Designing a nanobody against the cereblon CULT domain

The starting design is a nanobody that sits against loops of the CULT domain of cereblon from Drosophila willistoni, using all three of its CDRs. No assay lies behind what follows: every structure and every outcome is a computed prediction.

Target sequence: ESVFYCRYCNSSLAYCSDLFAMSKHGVQTQYCNSAGYIHETNTVYRVMTHAIGYSGEPTTEFSWFPGYQWHIILCKFCAQHVGWEFKAVQPNLTPKLFFGLAGSSVRIGK

Starting binder sequence: DVQLVESGGGLVQPGGSLRLSCAASGFTISNYALGWFRQAPGKEREFIGAINPSGRNAYYEVSEKGRFTISRDNSKNTLYLQMNSLRPEDTAVYYCAAIDLRNRDARYQYWGQGTLVTVSS

Backbone model:
């Protein structure tokens, strides 16, 4: 199974099987490209929490996904920015919680 | 030769403060993530936190709850740990460590010798 790694220190951050697409038309299944294609933002249902730390305070301002608050996440071990946690603040949104991994901060491997 | 040397440890009373330094030689720290660890007698080495190469981001384990601050000064090739509101359970040998982010290894590869901090009345 392919894994998103921190590009900086190679800590495992998320399984590729958790990848999905957020769009204006709703949640869509997205398959990991083992050839190494990485989007600018890679949305996953969950991360490996032992490798992730939060920075700052969550906020809804300038959220890419209306109705979600976002919270900066770092790789715990090298403290580099790797993305965001998104948590729904409105009751009708799905998923209630997901993460965006910054493409510039990750790589895919086995 | 790459070397990290901690200093600033010593005896301090509960509620006191200490500032630890970690001086690097044989390399420039600007491409390194840096971390602080500690090891109390009879216990496993414990991660305190890390700071990225620019110093703009630091991560801290929740148990430290704002008492400790990690900083770095790349122009002085030095990492710091400011410890406030010290408690007897902070008694440990404190180590600094570095990851070379140009190499693909996820582990801290370079370690200092440690500096002893004793918190006792």
């Amino acid at each position: 199974e392919s894994v998103f790694y921190c590009r900086y220190c190679n800590s495992s951050l998320a399984y590729c099987s958790d990848l999905f697409a957020m769009s204006k038309h709703g949640v869509q299944t997205q398959y990991c490209n083992s050839a190494g294609y990485i989007h600018e933002t890679n949305t996953v249902y969950r991360v490996m929490t032992h490798a992730i730390g939060y920075s700052g305070e969550p906020t809804t301002e300038f959220s890419w996904f209306p109705g979600y608050q976002w919270h900066i996440i770092l790789c715990k071990f090298c403290a580099q920015h790797v993305g965001w946690e998104f948590k729904a603040v409105q009751p009708n949104l799905t998923p209630k919680l997901f993460f965006g991994l910054a493409g510039s901060s990750v790589r895919i491997g086995k | 030769d790459v070397q990290l040397v901690e200093s600033g440890g010593g005896l301090v009373q509960p509620g006191g403060s200490l500032r630890l330094s970690c001086a690097a030689s044989g390399f420039t720290i600007s491409n390194y993530a840096l971390g602080w660890f500690r090891q109390a007698p009879g216990k496993e080495r414990e991660f305190i936190g890390a700071i990225n190469p620019s110093g703009r981001n630091a991560y801290y384990e929740v148990s430290e709850k704002g008492r400790f601050t990690i900083s770095r000064d790349n122009s002085k090739n030095t990492l710091y740990l400011q410890m406030n509101s010290l408690r007897p359970e902070d008694t440990a040998v404190y180590y600094c460590a570095a990851i070379d982010l140009r190499n693909r290894d996820a582990r801290y590869q370079y370690w200092g010798q440690g500096t002893l901090v004793t918190v006792s009345s």

Residues are numbered sequentially along each chain, not by an antibody scheme. In the binder's CDR1, A33 rests on target C78, while framework F47 lies against target K76. In CDR2, N52 meets target A79 and Q80 and hydrogen bonds to the latter, N57 leans on target L74 and A79, and Y59 covers target G53 and K76.

In the binder's CDR3, L101 packs against target Y8 and C9. The backbone of R104 hydrogen bonds to target N10, A106 pairs backbone to backbone with target C9, and Y108 hydrogen bonds to the backbone of target F77. Each trial mutates the template, meaning the best design so far, and is judged against it.

Problem: Trial 1 makes the mutation I99Y in the binder's CDR3. What happens to predicted affinity?

Solution: Predicted affinity falls sharply, and the template stays as it is. Binder I99 only grazes target C9 and F77, and with tyrosine there the binder cannot be placed with confidence. A rigid aromatic ring may need more room than this spot offers.

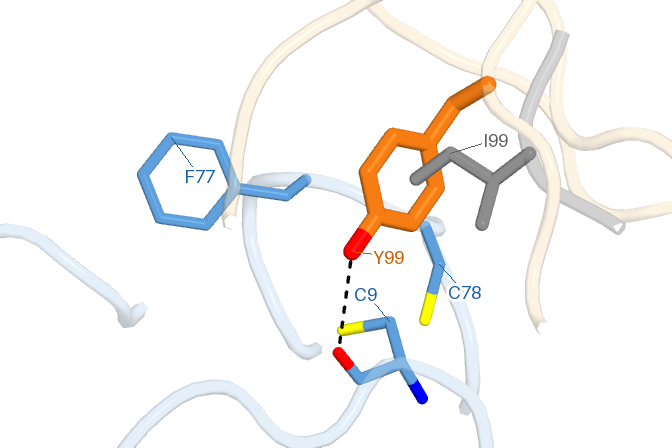
I99Y is shown near target C9, F77 and C78, with the old side chain in gray, the new one in orange and target residues in blue. Each close-up shows one of several predicted models, with close polar atoms joined by dashes; the discussion ignores those that don't recur across predictions.

Problem: Trial 2 combines I51M in CDR2 with R104Y in CDR3. How does the pair fare?

Solution: The pair is predicted to diminish binding and is dropped. In the template, binder I51 brushes target C78 and A79, while binder R104 lies against target N10 and bonds to it through its own backbone. The mutant has no reliable pose, so the loss cannot be assigned to either mutation.

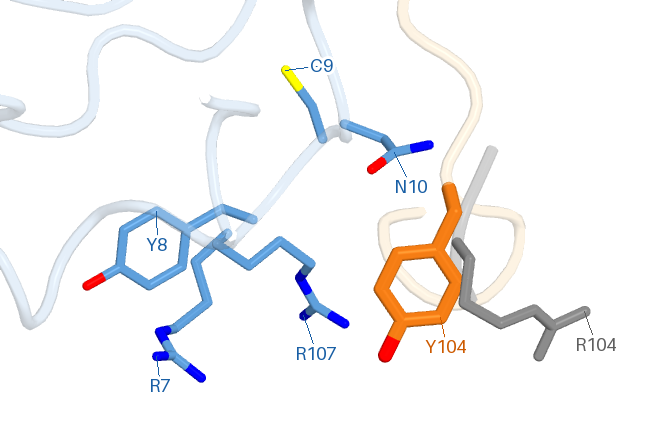
R104Y is shown with target R7, Y8, C9 and N10.

Problem: What follows from D105V and Y108W, both in CDR3, in trial 3?

Solution: Predicted affinity decreases greatly, so neither is kept. Binder D105 hardly reaches target C9, but binder Y108 hydrogen bonds to the backbone of target F77. Tryptophan lacks tyrosine's hydroxyl and might forfeit that bond. However, the new pose is uncertain, and replacing aspartate with a hydrophobic valine could also matter.

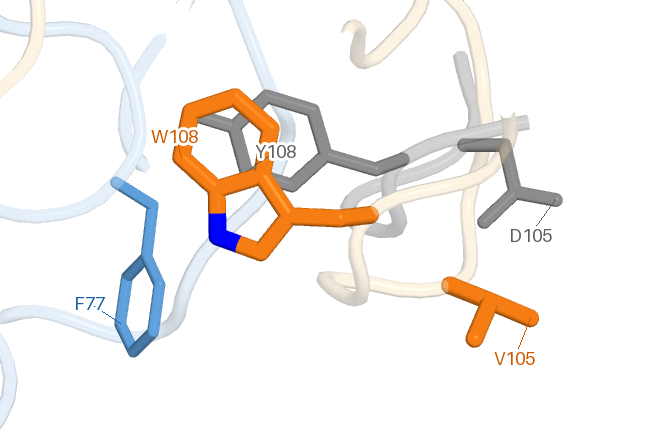
Y108W and D105V are shown with target F77.

Problem: Trial 4 brings I99L and A106G into CDR3. Which way does the prediction move?

Solution: Predicted affinity rises, and both mutations enter the template. Binder L99 touches target C9 and F77 as lightly as isoleucine does. Binder G106 gives up alanine's backbone hydrogen bond with target C9 and only skims that residue. These contacts do not explain the gain.

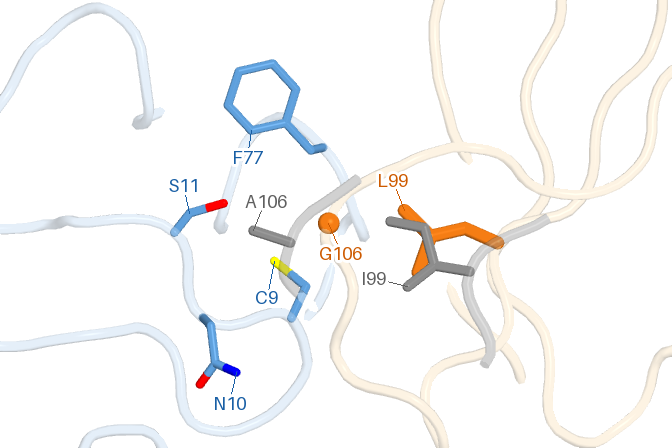
A106G and I99L are shown with target C9, N10, S11 and F77.

Problem: Trial 5 alters neighbouring CDR2 residues with A50W and I51V. What is the effect?

Solution: The mutations are predicted to diminish binding severely and are discarded. Binder A50 sits just within reach of target K76, F77 and A79, and binder I51 is similarly close to target C78 and A79. No dependable pose emerges for the mutant. Crowding by the much larger tryptophan is plausible, though valine's share is unknown.

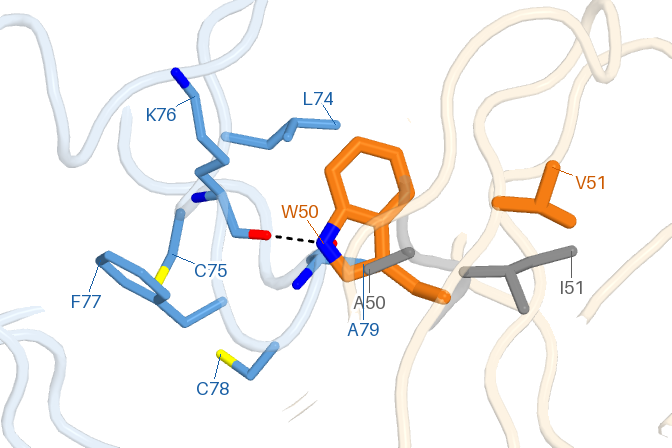
A50W and I51V are shown beside the target stretch from L74 to A79.

Problem: In trial 6, I51V in CDR2 is paired with R104I in CDR3. How does this compare with the template?

Solution: Predicted affinity falls, and the template stands. There, binder R104 hydrogen bonds to the backbone of target R7 as well as engaging target N10. An isoleucine side chain cannot hydrogen bond, and its branching may constrain the loop. With the mutant's placement in doubt and position 51 also changed, the cause remains open.

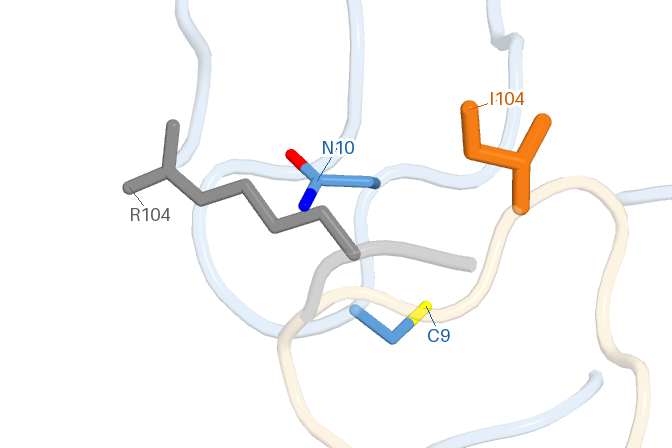
R104I is shown with target C9 and N10, the old binder overlaid on the new pose.

Problem: Trial 7 introduces N57V in CDR2 and G106Y in CDR3. What do they do to predicted affinity?

Solution: It decreases steeply, and both are set aside. Binder N57 rests on target L74 and binder G106 lightly meets target C9, whereas the mutant's contacts cannot be trusted. Tyrosine may be too bulky for this part of CDR3, but the loss of the asparagine could contribute as well.

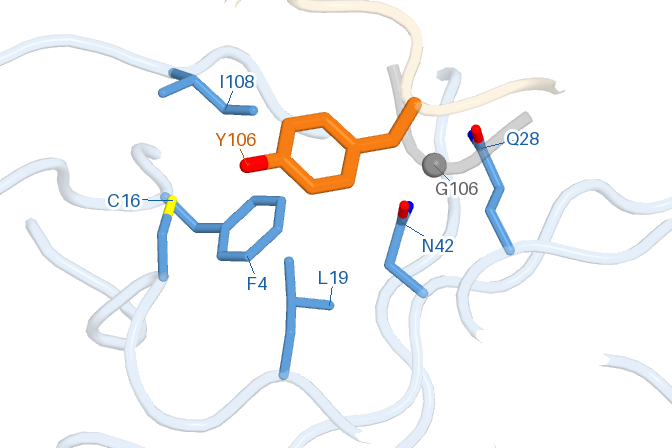
G106Y is shown with target F4, C16, L19, Q28, N42 and I108, the old binder overlaid on the new pose.

Problem: Trial 8 makes a single CDR2 mutation, N52I. What is the result?

Solution: N52I is predicted to diminish binding greatly, so asparagine stays. Binder N52 lies against target A79 and Q80 and hydrogen bonds to Q80. With isoleucine, the binder finds no convincing position. This suggests that a branched hydrophobic side chain is a poor fit beside the target's polar glutamine.

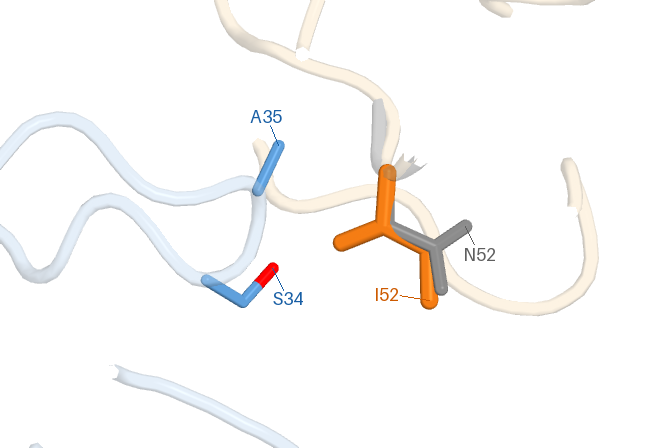
N52I is shown with target S34 and A35, the old binder overlaid on the new pose.

Problem: Trial 9 restores the starting alanine in CDR3 with G106A. How does the design respond?

Solution: Predicted affinity is essentially unchanged, and the template keeps glycine. Binder G106 grazes target C9, while A106 packs against target F77 to no clear advantage. Since either small residue serves, the gain in trial 4 probably comes from I99L.

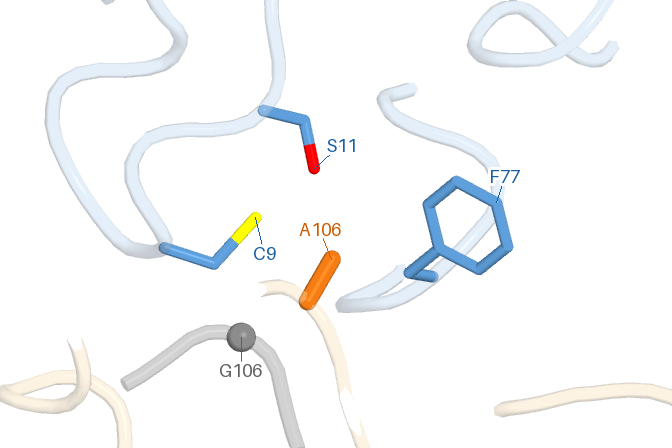
G106A is shown with target C9, S11 and F77.

Problem: What does I51L, in CDR2, do in trial 10?

Solution: Predicted affinity holds about level, so isoleucine remains. Both side chains make only glancing contact with target C78 and A79. Elsewhere, binder K65 gains a salt bridge with target E57, and binder L101 loses its packing on target Y8. Those shifts may offset each other, or both may matter little.

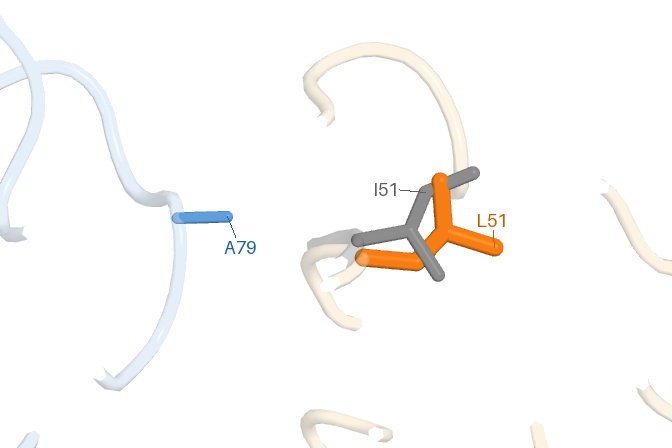
I51L is shown with target A79.

Problem: Trial 11 removes a CDR3 side chain with R104G. What happens?

Solution: R104G is predicted to boost binding and joins the template. Arginine's hydrogen bonds to target R7 and N10 disappear, leaving binder G104 in faint contact with target C9, N10 and S11. Its neighbours, however, gain hydrogen bonds. The backbone of binder L101 reaches target N10, and binder D105 bonds to target S11 through its backbone and to the backbone of target S12 through its side chain. Glycine's small size and flexibility probably let CDR3 settle more closely along this target loop.

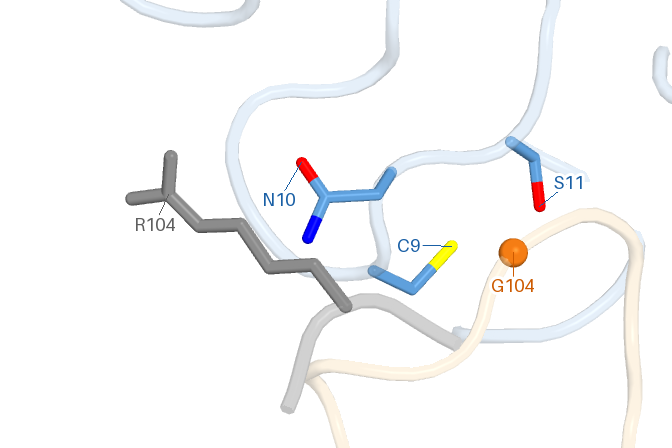
R104G is shown with target C9, N10 and S11, the old binder overlaid on the new pose.

Problem: Trial 12 joins N52S in CDR2 with R102K in CDR3. Where does predicted affinity go?

Solution: It increases, and both mutations are carried forward. Binder S52 still rests on target A79 but lacks asparagine's packing and hydrogen bond with target Q80. Binder K102, like the arginine it replaces, scarcely meets target N10. Meanwhile, binder A50 now packs against target F77, and binder D105 against target S11. A closer overall fit may explain the gain, but neither mutation can be credited alone.

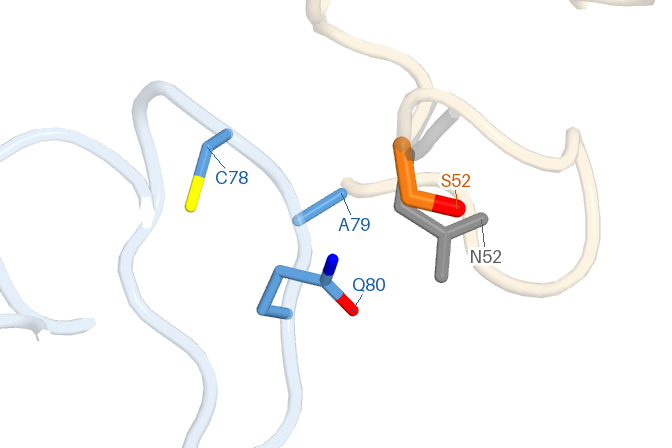
N52S is shown with target C78, A79 and Q80.

Problem: Trial 13 applies S52N in CDR2 and L99K in CDR3. How do they compare with the template?

Solution: Predicted affinity stays much the same, and the template is retained. Binder N52 recovers its bond to target Q80, and binder P53 now lies against that residue too. Binder K99 keeps leucine's packing on target C9 and F77, presumably through its hydrocarbon stem, but loses target C78. Also lost are the packing of binder A50 and D105 and a backbone hydrogen bond between binder G104 and target C9. Gains and losses may roughly cancel.

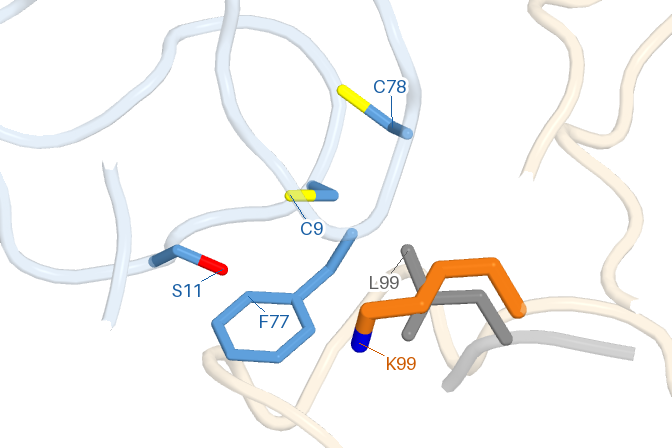
L99K is shown with target C9, S11, F77 and C78.

Problem: Trial 14 places N103V and D105H in CDR3. What is the outcome?

Solution: Predicted affinity decreases, and neither mutation is adopted. Binder D105 hydrogen bonds to target S11, S12 and H50, whereas H105 only pairs backbone to backbone with target C9. Binder N103 brushes target C9 and N10, and V103 makes no lasting contact. Binder A50 and L99 also lose packing, although binder K65 gains a salt bridge with target E57 and binder G106 a backbone bond with target C9. Losing the aspartate's network is a likely cause, but the trial does not isolate it.

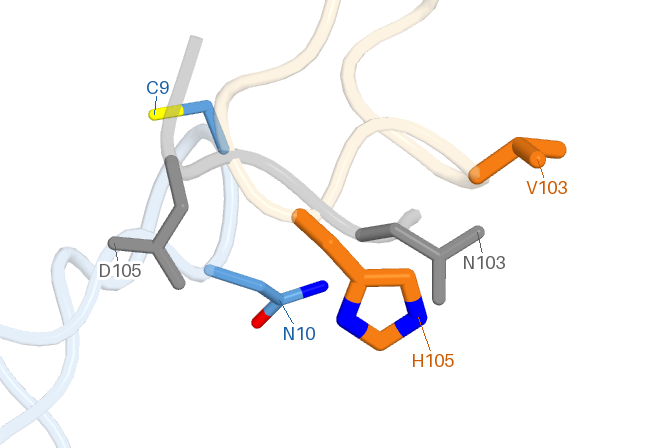
D105H and N103V are shown with target C9 and N10, the old binder overlaid on the new pose.

The best design overall is the template from trial 12, carrying N52S, I99L, R102K, R104G and A106G. Its predicted affinity is far above that of the starting design, and its interface is modelled with moderate confidence.

Final binder sequence: DVQLVESGGGLVQPGGSLRLSCAASGFTISNYALGWFRQAPGKEREFIGAISPSGRNAYYEVSEKGRFTISRDNSKNTLYLQMNSLRPEDTAVYYCAALDLKNGDGRYQYWGQGTLVTVSS

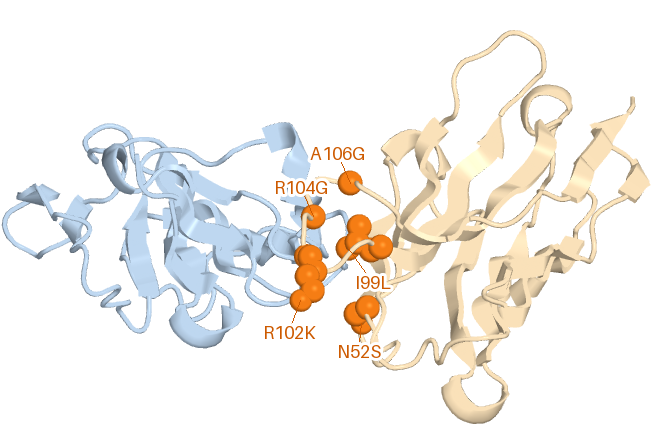
The whole final complex is shown with the target in pale blue, the binder in pale orange and the side chains that differ from the start as orange spheres.

Against this target, the predictions favor a CDR3 that follows the target loop from C9 to S12 through hydrogen bonds. Glycine at binder position 104 appears to allow this fit, with L101 on target C9 and N10 and the aspartate at 105 bonding to target S11, S12 and H50. Binder position 106 can be glycine or alanine. At binder position 99, leucine fits against target C9, F77 and C78, and lysine is tolerated when paired with S52N.

Around target K76 to Q80, the predictions favor a small polar residue, serine or asparagine, at binder position 52. The best design also keeps small alanines at 33 and 50, N57 on target A79, Y59 on target G53 and K76, and Y108 bonded to the backbone of target F77, although none of these is tested alone.

The clearest things to avoid, by prediction, are tyrosine at binder position 99 and isoleucine at 52. Aromatic residues at 50, 104 or 106, tryptophan at 108 and replacements for D105 also call for caution, though each is seen only alongside another mutation.